Biochemist: This site on human cadherin-related family member 2 combines strand backbone, hydrophobic side chains and polar loops. How does a minibinder cover the greasy parts while making up for the hydrogen bonds to water that the polar parts lose?

The target is: AQVNFTGYVDEHASPRIPIDDLTMVVYDPDKGSNGTFLLSLGGPDAEAFSVSPERAVGSASVQVLVRVSALVDYERQTAMAVQVVATDSVSQNFSVAMVTIHLRDINDHRPTF

The starting binder is: GGPVIRPQIDYSSIPEYEVKKTAKALIKYLRKEIKYYTSEEAKEFVKNIRKAIKAFKDFANGKISFKELVKRLNKIEKKNGVAGLINDFYENQ

Here is the predicted structure of the unmutated complex.
């Protein structure tokens, strides 16, 4: 079954700023890989973001980070969508979480820090 | 098999009584789990498991409050946490 998450970020947020309110954890119980898994992004807006960590052992809290500030633009779209994909490094079994990212409107064009 | 994606555990929502009741067993479970993670790549995860063990021990011994336990666990979660193992324990005990 798919799992859905919702997060928030200011438009034009600087690179590496994490998406707020994403409370996502991955656990890989497969001892055959020593629980080693890979994280990647899919979905229509994946190019604007990155995922951290990209590789982990056992369990990890997942962050989605701004990668391309210019693509995070409220006037262009008020919400963005990515898929977080967690893949076992050996079996290639995987899970997908759907992430909706709501942009906050920054009407005065002040820089984000 | 394979990875599972879940919401972050809300440590503050676990009843304090339940944590007190299960702390010894959870510590034993976490010590057992460390033994499976022997690679160099696993060192950070193992370090985080050990931090969780100490936090549960300190709570069980009365050295820290439940609120302080929750703070320590949340801090671990910001650094490739251990919530999956803890959730697995409570689901399979």
């Amino acid at each position: 079954a798919q799992v859905n998450f919702t997060g928030y970020v200011d438009e034009h947020a600087s690179p590496r700023i994490p998406i707020d309110d994403l409370t996502m954890v991955v656990y890989d119980p497969d001892k055959g890989s020593n629980g080693t898994f890979l994280l990647s992004l899919g979905g229509p807006d994946a190019e604007a973001f990155s995922v951290s960590p990209e590789r982990a052992v056992g369990s990890a809290s997942v962050q989605v980070l701004v990668r391309v500030s210019a693509l995070v633009d409220y006037e262009r779209q008020t919400a963005m969508a990515v898929q977080v994909v967690a893949t076992d490094s050996v079996s290639q079994n995987f899970s997908v979480a759907m992430v909706t990212i709501h942009l906050r409107d920054i009407n005065d064009h002040r820089p984000t820090f | 098999g394979g990875p599972v994606i879940r919401p972050q555990i809300d440590y503050s929502s676990i009843p304090e009584y339940e944590v007190k009741k299960t702390a010894k067993a959870l510590i034993k479970y976490l010590r057992k789990e460390i033994k499976y993670y022997t690679s160099e790549e696993a060192k950070e995860f193992v370090k985080n498991i050990r931090k969780a063990i100490k936090a549960f021990k300190d709570f069980a011994n009365g050295k820290i409050s439940f609120k302080e336990l929750v703070k320590r666990l949340n801090k671990i979660e910001k650094k490739n946490g251990v919530a999956g193992l803890i959730n697995d324990f409570y689901e399979n005990q």

Structural biologist: All the structures and outcomes here are computed rather than measured, so real binding may differ. Binder V4, R6 and Q8 pair backbones with target Y27, V25 and T23, while binder I5 sits in a hydrophobic patch that includes target F5, M24 and V26. The binder's helices reach target K31 and the stretch from R55 to S61. Each round modifies the parent sequence, the best design so far.

Biochemist: What happens with the replacements I5F, Q8V, F45Y and L85I?

Structural biologist: Computed binding holds level, so the parent sequence stays. On the binder strand, F5 adds contact with target V84 and a backbone hydrogen bond to target Q2, while V8 gives up the hydrogen bond to target S61. The helical Y45 and I85 keep their predecessors' partners. Gains and losses may cancel.

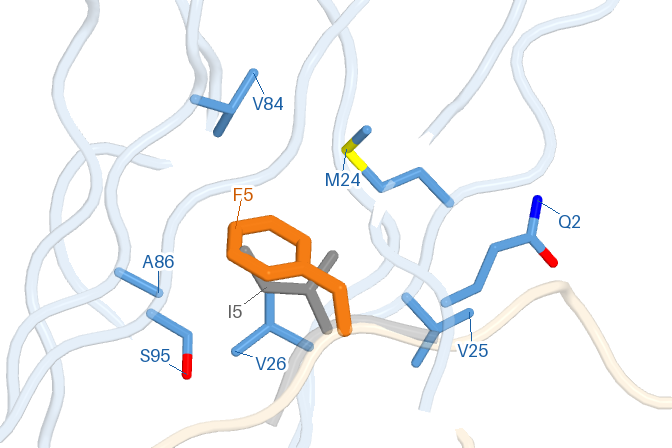
I5F, with the old side chain gray, the new one orange, and target residues including Q2, M24 and V84 blue. Throughout, dashed lines are the polar contacts of just the one model drawn; the discussion ignores those that don't recur across predictions.

Biochemist: And E33Q with T38Y?

Structural biologist: The design ranks about the same, and neither is kept. In the binder's first helix, Q33 trades a salt bridge with target K31 for a hydrogen bond. Binder Y38 gives its loop a new contact with target N34, without evident net benefit.

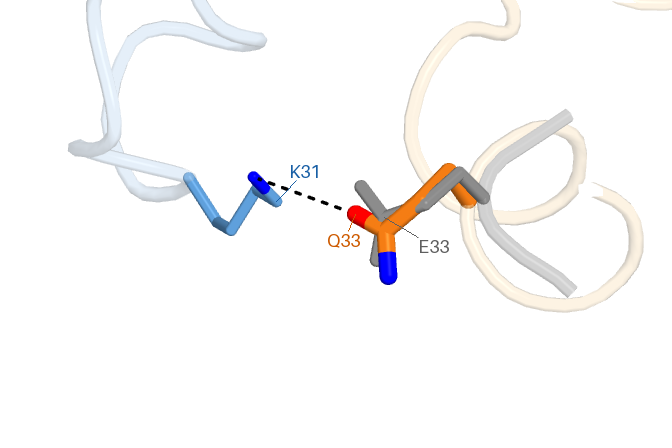
E33Q beside target K31.

Biochemist: What about A42Q, V82D, G84M and D88I?

Structural biologist: Computed binding goes down sharply. The binder cannot be placed reliably, so its new contacts are unknown. Previously, binder A42 lay against target V57, binder D88 against target Y27, and the backbone of binder G84 bonded to target S59. Enlarging the small residues may crowd the interface.

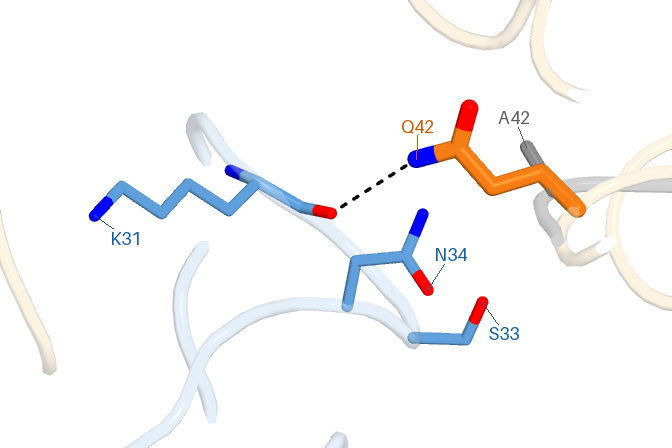
A42Q near target K31, S33 and N34, with the old binder laid onto the new pose.

Biochemist: How do P3H, E41Q and A83L fare?

Structural biologist: They are strongly disfavored by the calculation, and the binding geometry becomes uncertain. In the parent sequence, P3 nestles against target D28 and A86 through D88, E41 forms a salt bridge with target R55, and A83 meets target V25. Poorer fit or the missing charge could be responsible.

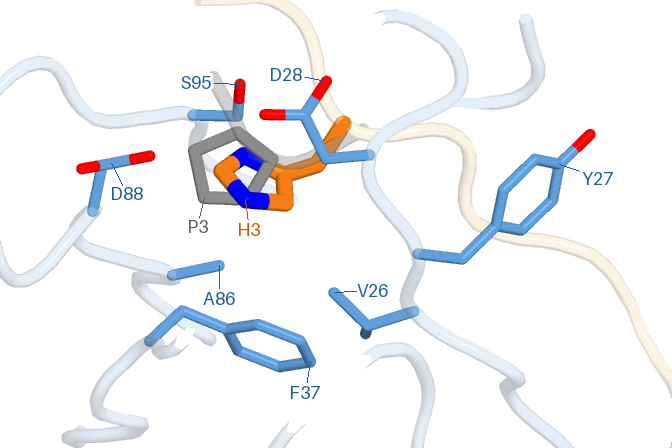
P3H among target D28, F37, A86 and D88.

Biochemist: Suppose I5F and F45Y come with G81D?

Structural biologist: The ranking hardly moves, leaving the parent sequence in place. Glycine only grazed the target, whereas binder D81 reaches target V25 and A60 and hydrogen-bonds to S59 and S61. Binder F5 again fits the hydrophobic patch, but binder G1 loses its bond to target N93. Extra contacts need not improve a design.

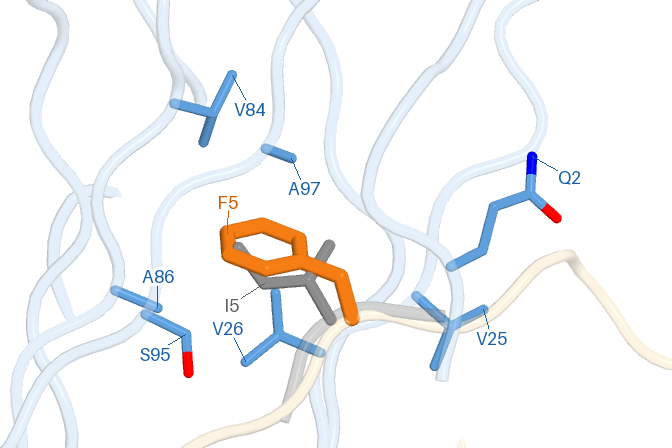
I5F with target Q2, V26, V84 and A97.

Biochemist: What do E33Q, Y36D, T38Y and N74K do?

Structural biologist: They are predicted to stabilize the complex, and all enter the parent sequence. The salt bridge to target K31 moves about one helical turn, from binder position 33 to D36. Binder Y38 makes a backbone hydrogen bond to target N34, while binder K74 has no steady partner. Since E33Q with T38Y was neutral, Y36D or N74K probably matters, perhaps in combination with them.

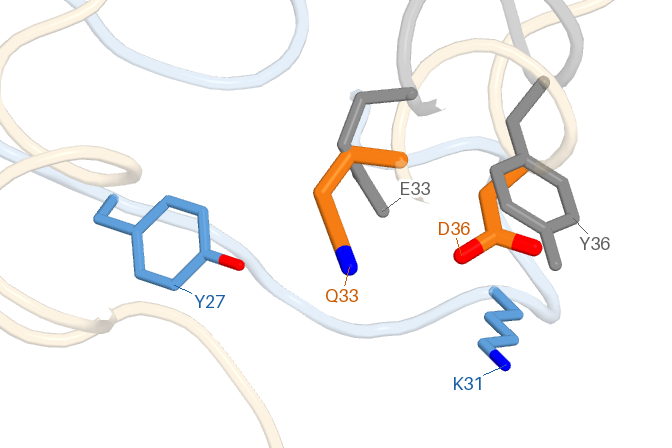
Y36D and E33Q with target Y27 and K31.

Biochemist: And S13A with K32E?

Structural biologist: Computed binding is essentially unchanged, so neither carries forward. Neither position steadily touches the target, before or after, although binder N80 gains backbone pairing with target S61.

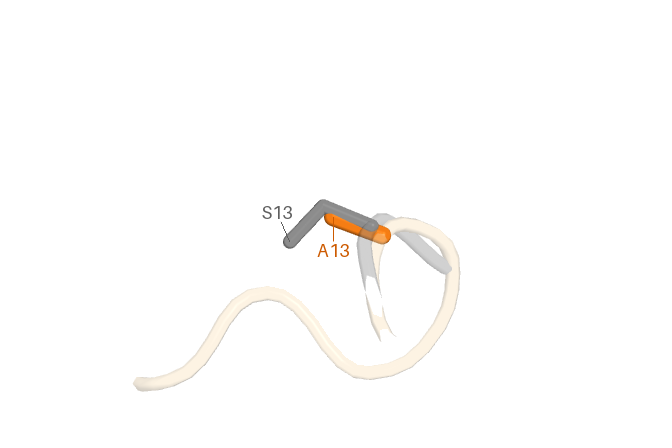
S13A, with no target residue close enough to draw.

Biochemist: What follows from P3N, F45Y and V82Q?

Structural biologist: This is expected to be a much weaker binder, with no dependable placement. F45Y was tolerated in earlier combinations, so suspicion falls on the other replacements. Binder P3 offered a rigid nonpolar ring to target F37 and A86, which asparagine cannot mimic. Binder V82 only brushed target S59, but its replacement cannot be cleared.

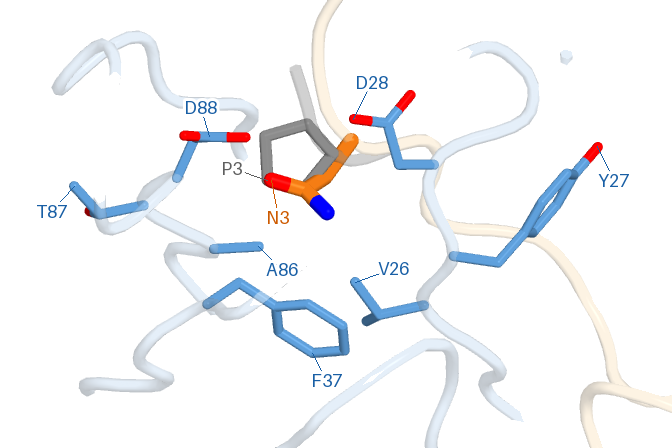
P3N near target D28, F37 and A86.

Biochemist: What if Q33E and D36Y restore the original residues there?

Structural biologist: The design ranks lower. Binder E33 regains its salt bridge to target K31, while Y36 merely rests against that lysine, and binder N80 leaves target A60. With Y38 and K74 still in the binder, this suggests that the Q33 and D36 pair contributes, perhaps through better charge placement.

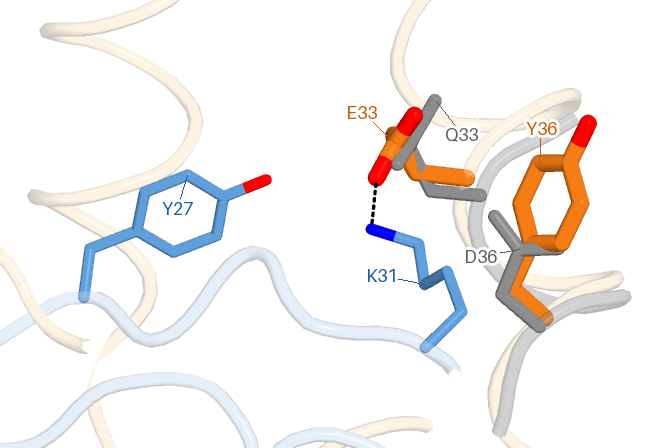
D36Y and Q33E with target Y27 and K31.

Biochemist: How about V4S, I5V and Q8V?

Structural biologist: Computed binding goes down. Backbone pairing survives, but the shorter binder V5 no longer reaches target V84, A86, S95 or V96. An underfilled hydrophobic patch is a plausible cause, though this round does not isolate it.

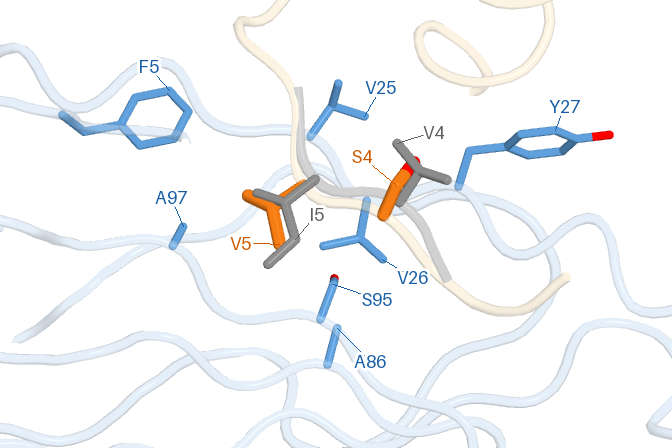
I5V and V4S with target F5, Y27, A86 and S95.

Biochemist: And S13A together with S39G?

Structural biologist: Computed binding goes up, and both join the parent sequence. Binder G39 loses serine's hydrogen bond to target N34, yet neighboring Y38 now settles against that asparagine. Binder A13 still has no steady contact and was neutral alongside K32E, so I suspect that glycine lets the loop adjust.

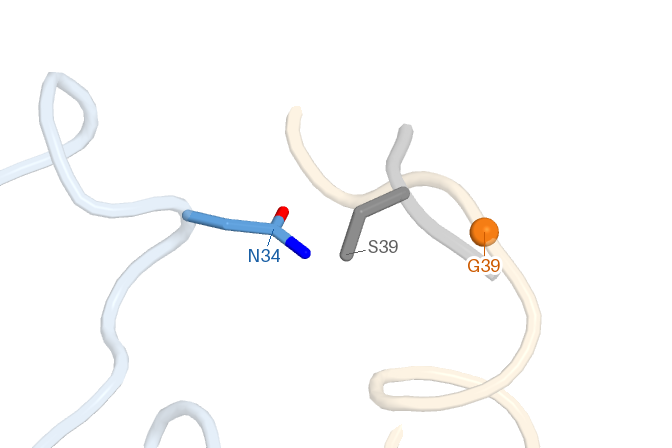
S39G beside target N34.

Biochemist: What comes of G2K, I5W, Q33K and E77L?

Structural biologist: They are predicted to destabilize the complex severely, and no trustworthy arrangement emerges. Tryptophan may overfill the patch that held binder I5, binder K33 may repel target K31, and leucine cannot reproduce binder E77's side-chain bond to target S61. Losing flexibility at binder G2 could also contribute.

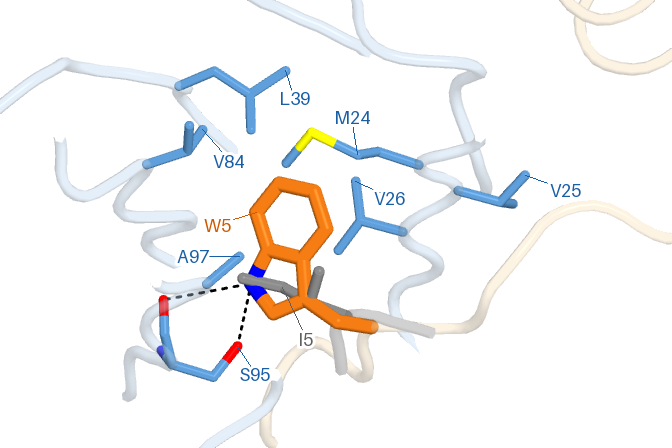
I5W among target M24, V26, L39 and V84.

Biochemist: What about V4S, Q8V and D36Y?

Structural biologist: The calculation shows no real preference, so the parent sequence stands. Binder S4 and V8 preserve backbone pairing, while Y36 touches target K31 without a salt bridge. That bridge therefore looks dispensable here, and I5V becomes the likelier cause of the earlier decline with V4S and Q8V.

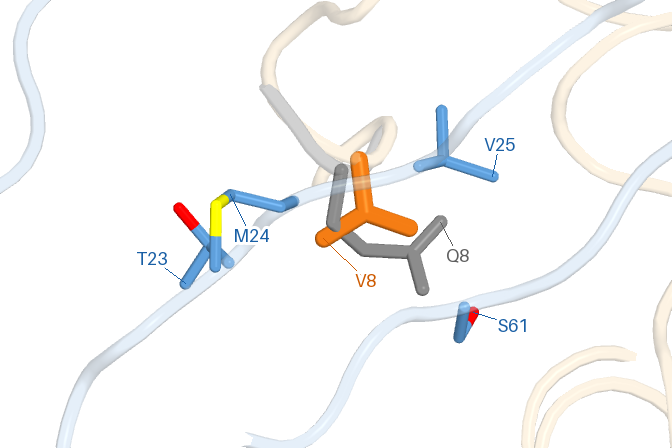
Q8V with target T23, M24, V25 and S61.

Biochemist: And V4E with N80H?

Structural biologist: That is expected to be a weaker binder. Binder E4 keeps its backbone bond to target Y27 but loses valine's packing there. Binder H80 loses asparagine's contact with target A60 and its backbone pairing with S61. Either loss could matter.

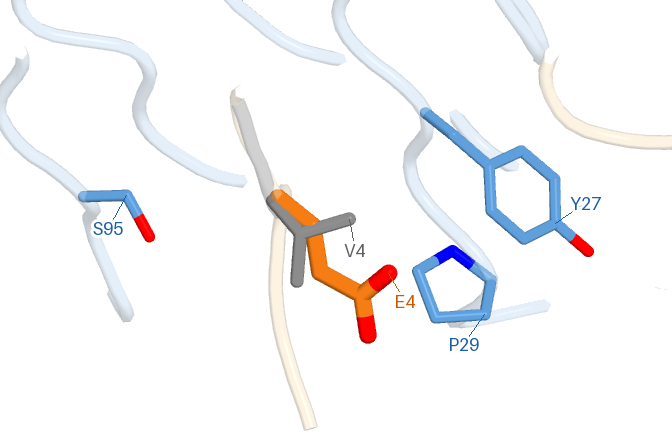
V4E near target Y27, P29 and S95.

Biochemist: How do Q33E, D36K and G84I compare?

Structural biologist: They rank far lower, with no reliable docking geometry. Binder K36 puts a positive charge where aspartate paired with target K31. Binder I84 adds bulk where glycine's backbone bonded to target S59, echoing the round containing G84M, though neither round isolates that position.

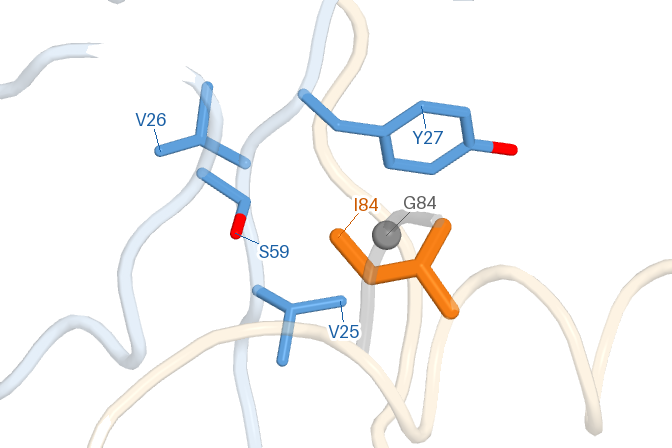
G84I with target V25, Y27 and S59.

Biochemist: What happens with G1Y, F45T, G81N and A83Q?

Structural biologist: Computed binding falls steeply. Binder Y1 and Q83 keep the old partners, and N81 adds hydrogen bonds to target S59 and S61. Binder T45 bonds to the backbone of target V57 but no longer covers G58 and S59. The salt bridge to target K31 and a bond from binder E77 to target S61 also disappear. These mixed changes do not clearly explain so large a drop.

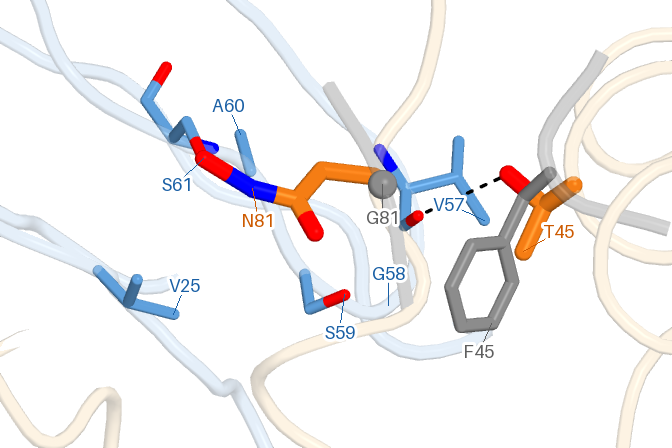
G81N and F45T with target V57, S59, A60 and S61.

Biochemist: And Q8S, F45I and V82I?

Structural biologist: They are slightly favored by the calculation and are carried forward. Binder S8 keeps its pairing with target T23 but loses V25 and S61. Binder I45 retains only target V57, and binder I82 still just skims target S59. Binder Q33 gains a hydrogen bond to target Y27, while D36 loses its salt bridge. The contacts offer no clear reason for the small gain.

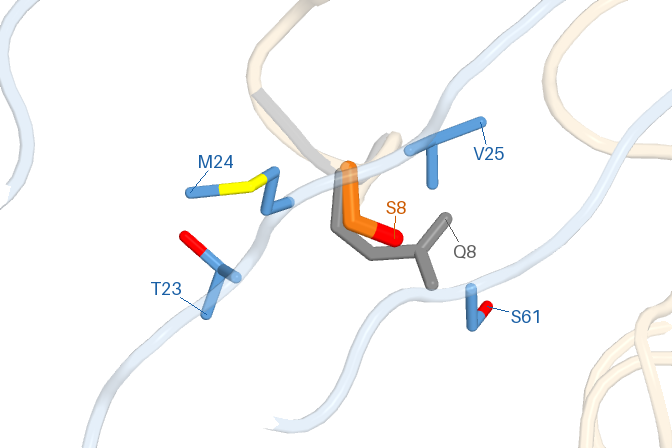
Q8S with target T23, V25 and S61.

Biochemist: What do D36E, Y37N and A83Y give?

Structural biologist: A design that ranks much lower and cannot be positioned with confidence. Binder Y37 spanned target K31, N34, V57 and G58, which asparagine probably cannot do. Tyrosine may also be too large where binder A83 met target V25, and the effect of lengthening binder D36 cannot be separated out.

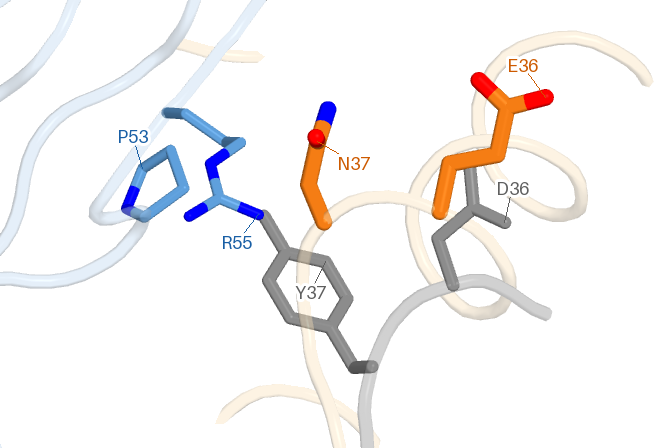
Y37N and D36E near target P53 and R55, with the old binder laid onto the new pose.

Biochemist: Which design comes out best overall?

Structural biologist: The one carrying Q8S, S13A, E33Q, Y36D, T38Y, S39G, F45I, N74K and V82I. It ranks far higher than the start, and its interface is predicted with confidence.

Its sequence is: GGPVIRPSIDYSAIPEYEVKKTAKALIKYLRKQIKDYYGEEAKEIVKNIRKAIKAFKDFANGKISFKELVKRLKKIEKKNGIAGLINDFYENQ

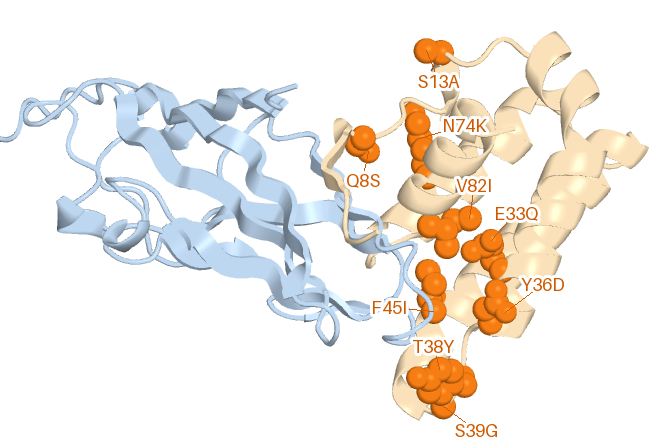
The whole final complex, with the target pale blue, the binder pale orange, and side chains that differ from the start as orange spheres.

Biochemist: So what does this target want from a binder?

Structural biologist: The predictions favor a strand paired with target T23, V25 and Y27, anchored by binder P3 and a substantial hydrophobic residue at position 5. Isoleucine suits that position and phenylalanine appears tolerated, whereas valine seems too small and tryptophan possibly too large. Binder position 8 is more permissive, probably because its backbone does the work.

Around target K31 and N34, they favor the binder's neutral, polar Q33 with acidic D36, aromatic Y37 and Y38, and flexible G39, without requiring a salt bridge. Binder position 45 supplies nonpolar surface to target V57, N80 pairs with target S61, and L85 and D88 lie against target Y27.

The predictions also favor keeping binder A83 and G84 small. Every design that enlarges either, or replaces binder P3, ranks far lower, although always with other replacements present. Those are the first changes to avoid.